# Fitting a nanobody to an Aquirhabdus glutaredoxin

How does one small binding surface satisfy acidic side chains, greasy patches and exposed backbone all at once? That is the problem posed by this site on a glutaredoxin family protein from Aquirhabdus, since any polar group that gives up water needs a new partner. All structures and binding effects here come from computer prediction, not laboratory tests.

Target sequence: MTWILYATQGCHLCENATLLLQQLAMARFVDWYHQDIIDLAQEETERLGLFIPVLKIKHEEHHWPFSLVELIQWHQEQHQTAVQIPSEILKSTD

Starting nanobody: EVQLVESGGGLVQAGGSLRLSCAASGSTLSTNLNRWYRQAPGKQRELVASIFPGGRTKYVDSVKGRFTISRDNAENTLYLQMNSLKPEDTAVYYCWDNDYDRGRAEYWGQGTQVTVSS

Here is the predicted structure of the unmutated complex.
């Protein structure tokens, strides 16, 4: 299951979200990709621009702010299993 | 405190041009989402144009090719160049700032009247 981070160039909050997702990806928790909102239809670009960064998981959109703990919880809910959290992730709470 | 001060509105004949300005203080526009909105008498406030943190722009269909949104980062000022004005462009125009560095706090100017006579 691949997560989508809606973002755009020059967005400082989007950089923060990227750092969190990179940590999870390095721990091989999630696969994700970046979607620049400017490349979407005008209506979607304008809507998402109010909320970026926006993380899409399946059919749900999650608006910033969100934390590493929430990302781990959403991963667990998606897989319906208890996942042991690597100590590296626990130490990097911002 | 964030302040947005619009200027440049006025009365103009159809086919004419105006340039609206919005001087910002307390917020750095270049890293934000900025928009111009307008509200005609008896109508809802509507989006006119957007400029994103990377400098790319979007316009509603009714103004494409006639209006240009831009920012001057050195002056911390948002602009709306309005050409080929029509009576239906008559409205109060509002500067809008969504400050991404302040958790997407939303700020509005007081508005500037644009009146286009036929």
């Amino acid at each position: 299951m691949t997560w989508i981070l809606y973002a755009t160039q020059g967005c400082h909050l989007c950089e923060n979200a990227t750092l969190l997702l990179q940590q999870l990806a390095m721990a091989r928790f999630v696969d994700w990709y970046h979607q620049d909102i400017i490349d979407l239809a005008q209506e979607e670009t304008e809507r998402l621009g109010l909320f970026i960064p926006v993380l899409k998981i399946k059919h749900e959109e999650h608006h910033w702010p969100f934390s590493l703990v929430e990302l781990i919880q959403w991963h667990q809910e998606q897989h319906q299993t208890a996942v042991q959290i690597p100590s590296e992730i626990l130490k990097s709470t911002d | 405190e964030v302040q947005l001060v619009e200027s440049g509105g006025g009365l103009v004949q159809a086919g004419g041009s105006l340039r609206l300005s919005c001087a910002a203080s307390g917020s750095t526009l270049s890293t934000n989402l900025n928009r111009w909105y307008r509200q005609a008498p008896g109508k809802q406030r509507e989006l006119v144009a957007s400029i994103f943190p990377g400098g790319r722009t979007k316009y509603v269909d009714s103004v494409k090719g006639r209006f240009t949104i831009s920012r001057d980062n050195a002056e911390n000022t948002l602009y709306l160049q309005m050409n080929s004005l029509k009576p239906e462009d008559t409205a109060v125009y509002y500067c809008w700032d969504n400050d991404y560095d302040r958790g997407r706090a939303e700020y509005w100017g007081q508005g500037t009247q644009v009146t286009v006579s036929s």

Residues are numbered sequentially along each chain, without an antibody numbering scheme. Every swap is in the nanobody, and each mutant is built from and compared with the reference, the best design so far.

1. Is the mutant with Arg35 to Asn, Gly54 to Ser, Arg56 to Leu and Asp101 to Gln affinity-enhancing, affinity-reducing or neutral? Prediction: strongly affinity-reducing. In the reference, Arg35 in CDR1 and Arg56 in CDR2 form salt bridges with target Glu46 and Asp36. The mutant has no reliable docked structure, plausibly because neutral replacements leave both acids unpaired.

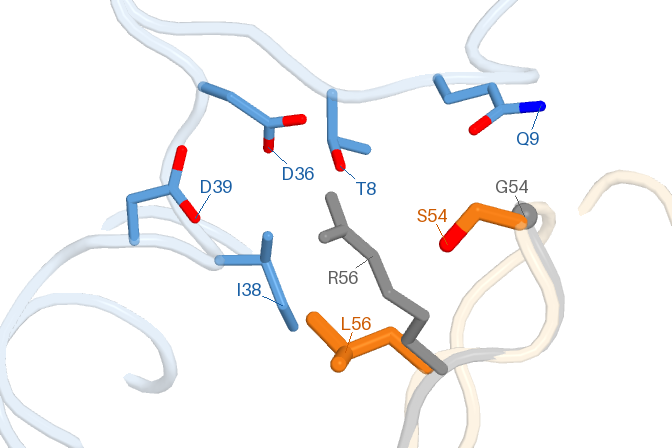
Leu56 and Ser54 overlaid on the reference pose near target Gln9 and Asp36, with old side chains gray, new ones orange and target residues blue. Here and below, any dashes link polar atoms that lie close in one sampled model; only those that persist from model to model count as bonds in the text.

2. Do Arg56 to Ile and Arg104 to Asp make a better binder? Prediction: no, a far worse one. Arg104 in CDR3 hydrogen-bonds to the backbone of target Phe51, Ile52 and Trp64. Aspartate is short and cannot donate such bonds, while Ile56 cannot form a salt bridge. Either loss could explain the uncertain docking.

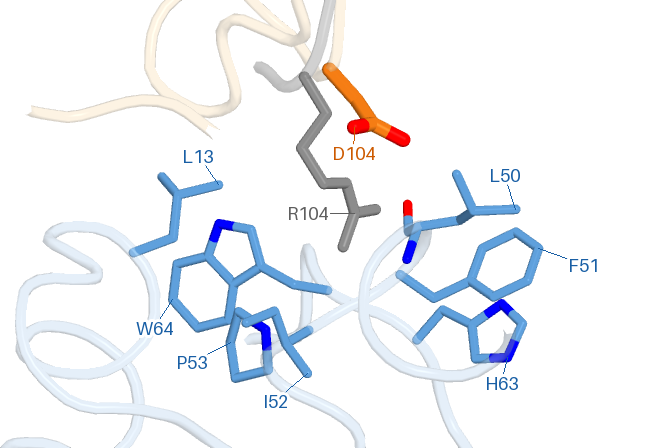
Arg104 to Asp overlaid on the reference pose, beside target Phe51, Ile52 and Trp64.

3. What is the verdict on Arg35 to Tyr with Arg104 to Phe? Prediction: highly detrimental. Both arginines serve as hydrogen-bond donors to the target. Aromatic rings preserve their bulk but lack their charge and multiple donors, which may be why no clear binding mode emerges.

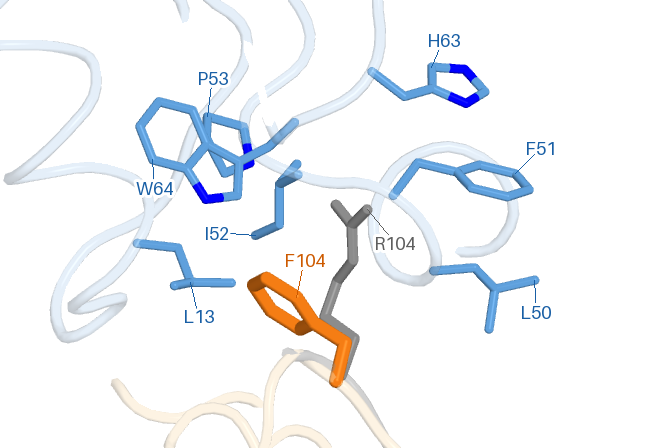
Arg104 to Phe overlaid on the reference pose, near target Leu50, Phe51 and Ile52.

4. Would Pro53 to Phe, Tyr100 to Asn, Asp101 to Tyr and Arg104 to Gly bind better or worse? Prediction: far worse than the reference. Pro53 in CDR2 rests against target Gly10, and Tyr100 in CDR3 bonds to the backbone of target Gly49. Crowding the first spot while stripping large side chains from CDR3 probably spoils the fit, though the complex is too uncertain to tell.

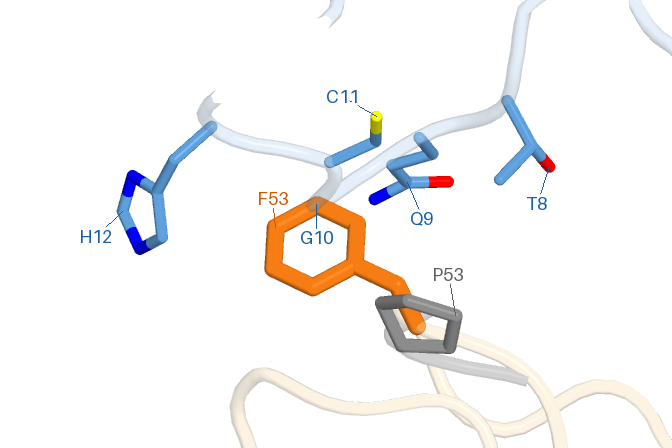
Pro53 to Phe overlaid on the reference pose, by target Gly10 and Cys11.

5. Will the target be held less tightly after Leu33 to Phe and Phe52 to Tyr? Prediction: yes, less tightly. Leu33 in CDR1 lies against target Gly49, and Phe52 in CDR2 covers target Ile37, Ile38 and Thr45. Both side chains grow, so crowding is conceivable, but there is no dependable structure to confirm it.

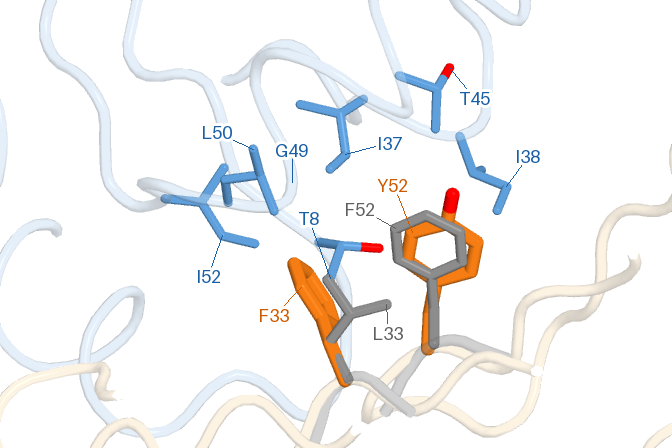
Phe52 to Tyr and Leu33 to Phe, with target Ile37, Ile38, Thr45 and Gly49.

6. Do Leu33 to Lys and Arg35 to Thr raise, lower or preserve binding? Prediction: they lower it sharply. A charge replaces the nonpolar contact with target Gly49, and threonine is likely too short to reach target Glu46. The nanobody finds no settled position, so a nearby lysine seems an inadequate substitute for Arg35.

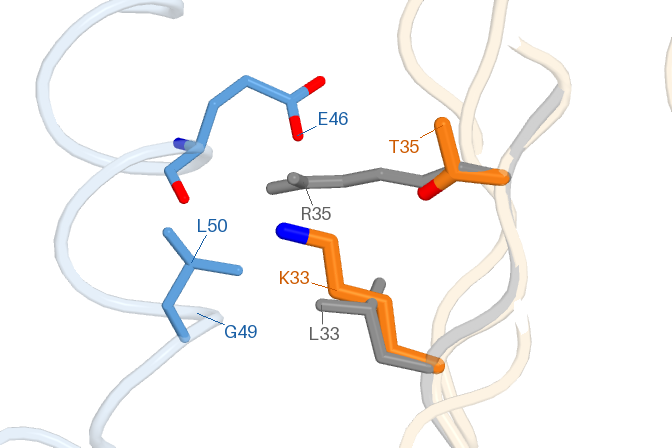
Lys33 and Thr35 overlaid on the reference pose, near target Glu46 and Gly49.

7. How should Thr31 to Asp with Tyr59 to Pro be classified? Prediction: affinity-enhancing. Position 31 in CDR1 loses its contact with target His12, and position 59 in CDR2 trades a backbone hydrogen bond to target Gln42 for a glancing touch. Meanwhile, Pro53 reaches target Cys11 and Lys58 bonds to target Thr45, so CDR2 may be seated better. Both swaps enter the reference.

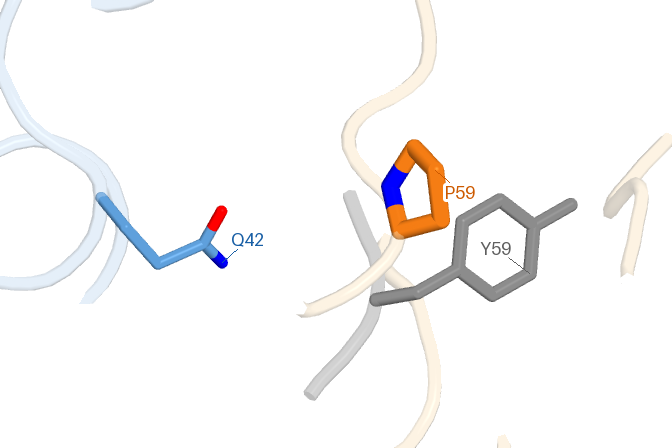
Tyr59 to Pro beside target Gln42.

8. Is a mutant with Gly54 to Ala and Arg104 to Phe the better binder? Prediction: no, it binds far worse. Gly54 only skims target Gln9 and Gly10 here, whereas Arg104 bonds to the backbone of target Leu50, Phe51 and Ile52. Phenylalanine cannot make those bonds, a likely reason for the unresolved docking, though alanine could also strain CDR2.

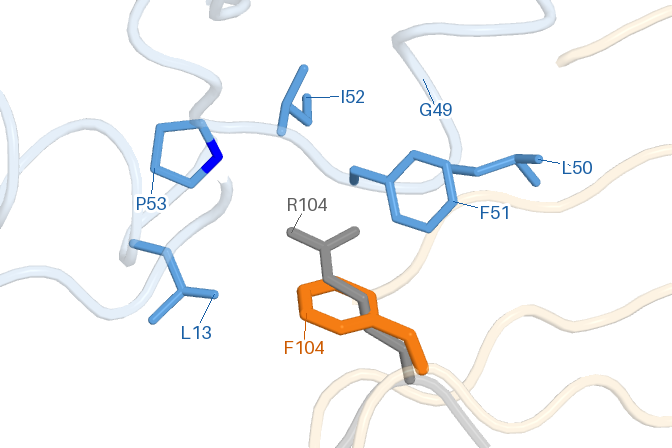
Arg104 to Phe beside target Leu50, Phe51 and Ile52.

9. What is the verdict on Lys58 to Thr with Tyr100 to Asp? Prediction: very detrimental. Lys58 stretches to the backbone of target Ile38 and Leu40, while Tyr100 touches target Leu13 and bonds to target Gly49. Both replacements probably fall short of these partners, and no trustworthy complex results.

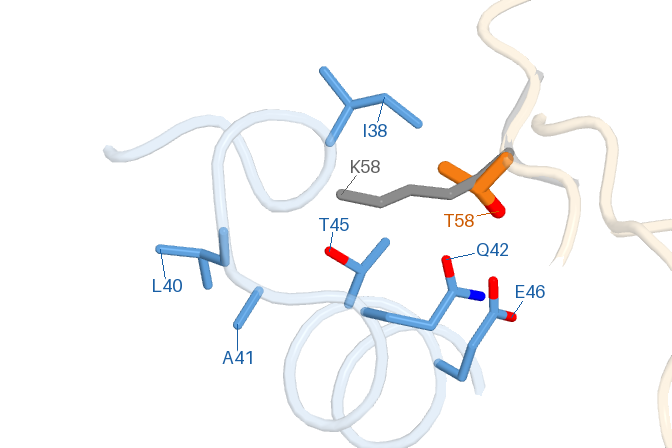
Lys58 to Thr overlaid on the reference pose, near target Ile38, Leu40 and Thr45.

10. Would Ser50 to Asn, Phe52 to Tyr, Lys58 to Trp and Asp101 to Thr bind better or worse? Prediction: much worse. The reference has hydrogen bonds from Ser50 to target Glu46, Asp101 to target His12, and Lys58 to the target backbone. Tryptophan is a poor mimic of a slender, flexible amine, but with four swaps and uncertain docking, the cause stays open.

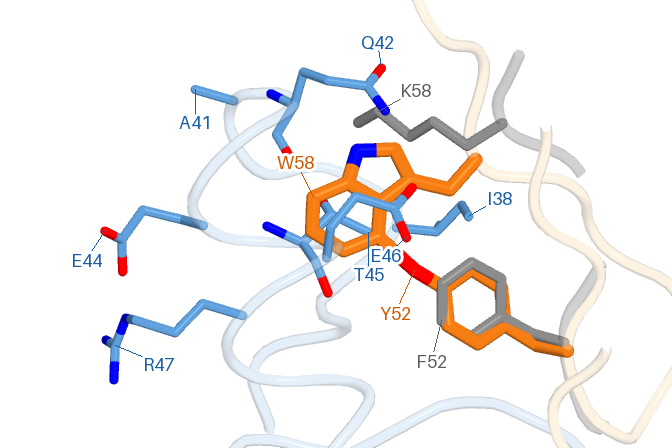
Trp58 and Tyr52 overlaid on the reference pose, near target Ile38, Gln42 and Thr45.

11. Will binding be looser after Leu33 to Ile, Arg35 to Asn, Pro53 to Val and Arg104 to Asn? Prediction: yes, much looser. The nonpolar swaps reshape side chains facing target Gly49 and Gly10. The asparagines can donate hydrogen bonds but lack the reach and charge that served target Glu46 and the backbone around target Phe51, perhaps explaining why no convincing complex forms.

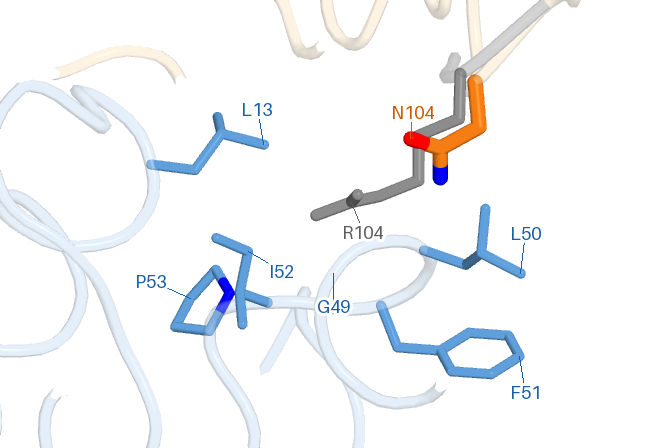
Arg104 to Asn overlaid on the reference pose, by target Leu50, Phe51 and Ile52.

12. Do Phe52 to Tyr, Gly55 to Asp, Asn98 to Leu and Asp101 to Gly raise, lower or preserve binding? Prediction: they raise it. Leu98 in CDR3 nestles against target Leu50, which asparagine only grazed, a sensible nonpolar match. Tyr52 adds a bond to the backbone of target Thr45, so tyrosine can fit here, and Arg104 regains target Trp64. Asp55 makes no lasting contact, and Gly101 gives up the bond to target His12. Credit cannot be divided, and all four swaps carry forward.

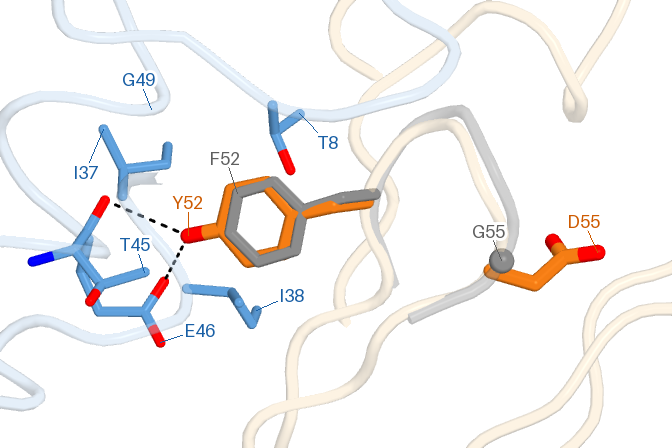
Phe52 to Tyr and Gly55 to Asp, with target Ile37, Ile38 and Thr45.

13. Are Asp31 to Pro, Ser50 to Tyr, Lys58 to Gly and Tyr100 to Phe together enhancing, reducing or neutral? Prediction: strongly affinity-reducing. The swaps remove the groups that bond to target His12 (from Asp31, in this reference), Ile38 and Leu40 (from Lys58), and Gly49 (from Tyr100). Position 50, currently without a stable partner, also gains bulk. Any of these might underlie the doubtful docking.

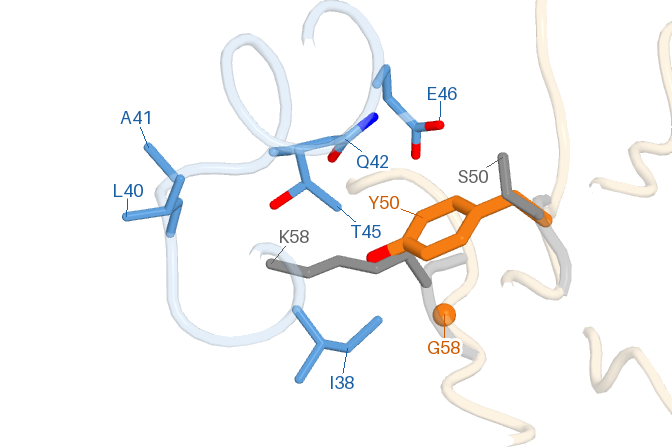
Gly58 and Tyr50 overlaid on the reference pose, near target Ile38, Leu40 and Glu46.

14. Do Asp31 to Gly and Tyr52 to Phe make a better binder? Prediction: yes, it binds better. Phe52 still covers target Ile37, Ile38 and Thr45, but the hydrogen bonds to target Thr45 and His12 disappear, as does the touch between nanobody Val60 and target Gln42. The contacts do not explain the gain. This mutant becomes the reference.

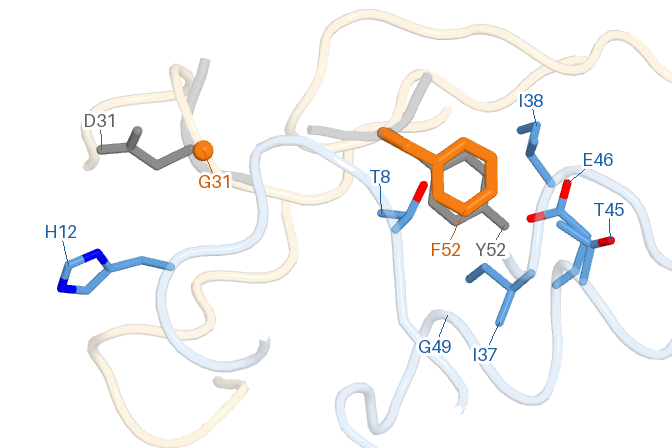
Tyr52 to Phe and Asp31 to Gly, with target His12, Ile37, Ile38 and Thr45.

15. What is the verdict on Arg35 to Tyr with Pro59 to Ser? Prediction: severely detrimental. Tyr35 merely brushes target Thr45 and Glu46, losing arginine's salt bridge and backbone bond, and Ser59 loses proline's faint touch on target Gln42. The bonds from Ser50 to target Glu46 and from Arg104 to target Leu50 also go, while Lys58 trades close packing for a hydrogen bond at target Thr45. The abandoned glutamate is the likeliest cause.

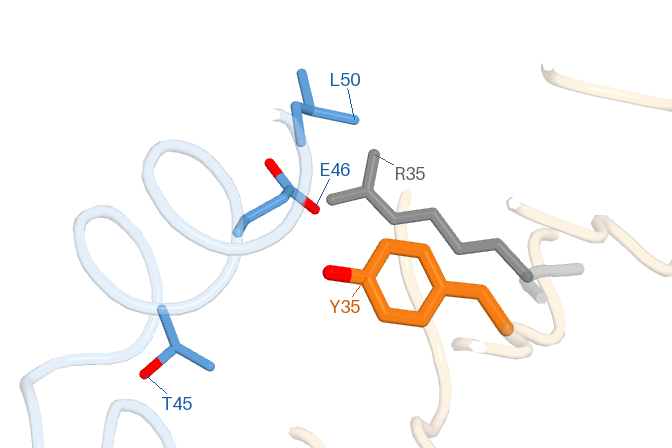
Arg35 to Tyr beside target Thr45, Glu46 and Leu50.

16. Would Phe52 to Val, Pro53 to His, Thr57 to Ala and Tyr100 to Phe bind better or worse? Prediction: far worse. Valine offers less surface to target Ile37 and Ile38, histidine may crowd target Gly10, and Phe100 has no hydroxyl for target Gly49. Thr57 had little contact to lose. Without a credible structure, these remain inferences.

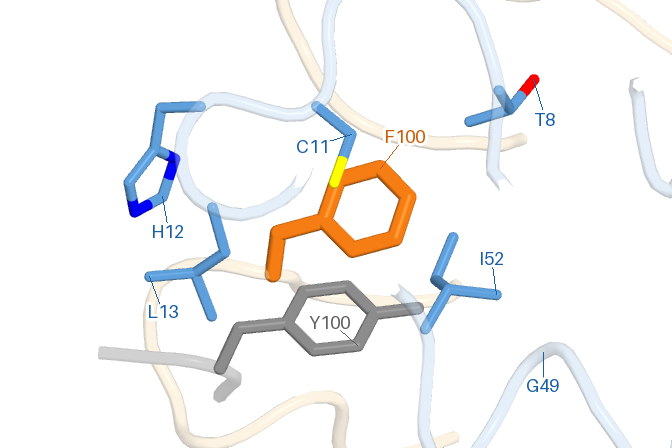
Tyr100 to Phe among target Leu13, Gly49 and Ile52.

17. Will the target be bound less tightly after Pro53 to Asn, Gly54 to Leu, Pro59 to Val and Tyr100 to Trp? Prediction: yes, far less tightly. Pro53 and Gly54 hug the target loop from Thr8 to Cys11, with a backbone-to-backbone bond at Gln9, and their replacements may distort that turn. Pro59 is peripheral, while Trp100 puts its donor in a different place from tyrosine's. The docking is again unreliable.

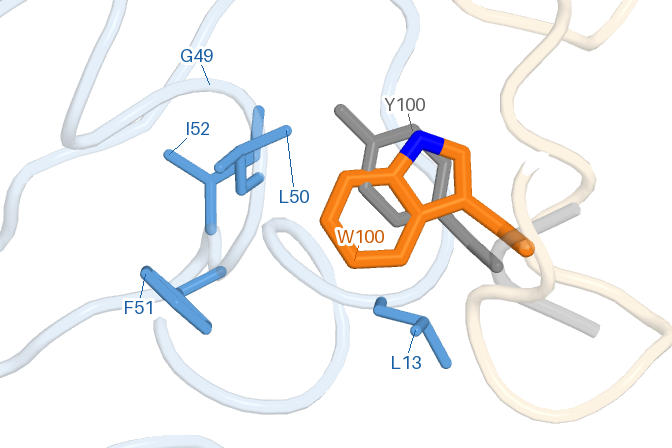
Tyr100 to Trp among target Leu13, Gly49 and Ile52.

The best design overall is mutant 14, predicted to bind far better than the start, through a confidently modelled interface. Its net swaps are Thr31 to Gly, Gly55 to Asp, Tyr59 to Pro, Asn98 to Leu and Asp101 to Gly.

Final nanobody: EVQLVESGGGLVQAGGSLRLSCAASGSTLSGNLNRWYRQAPGKQRELVASIFPGDRTKPVDSVKGRFTISRDNAENTLYLQMNSLKPEDTAVYYCWDLDYGRGRAEYWGQGTQVTVSS

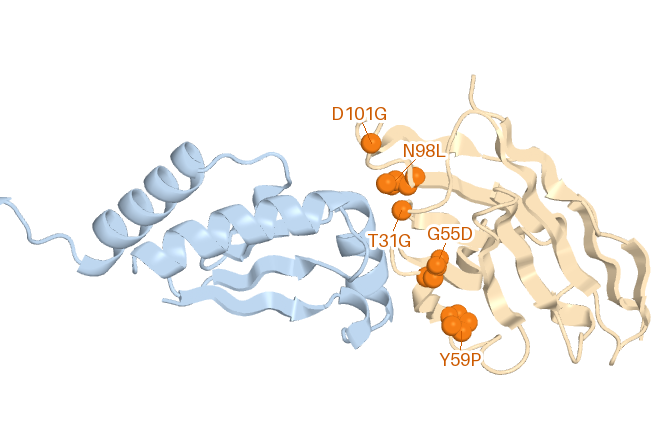
The final complex, with the target pale blue, the nanobody pale orange and changed side chains as orange spheres.

So what does this target want? The predictions favor long, positively charged donors: Arg35 for target Glu46, helped by Ser50; Arg56 for target Asp36 and Asp39; Lys58 for the backbone of target Ile38 and Leu40; and Arg104 for the backbone from target Leu50 to Ile52 and at Trp64.

Around these, they favor close nonpolar fits: an aromatic ring at 52 over target Ile37 and Ile38, Leu33 against target Gly49, and Trp96 and Leu98 against target Leu50. Tyr100 supplies both a ring and a hydroxyl, and compact Pro53 and Gly54 suit the target loop around Gly10. Positions 31, 55, 59 and 101 appear more forgiving.

Every mutant carried several swaps, so no single residue is proven essential. Still, the predictions argue against shortening or neutralizing the basic side chains, replacing Tyr100, or adding bulk at 53 and 54.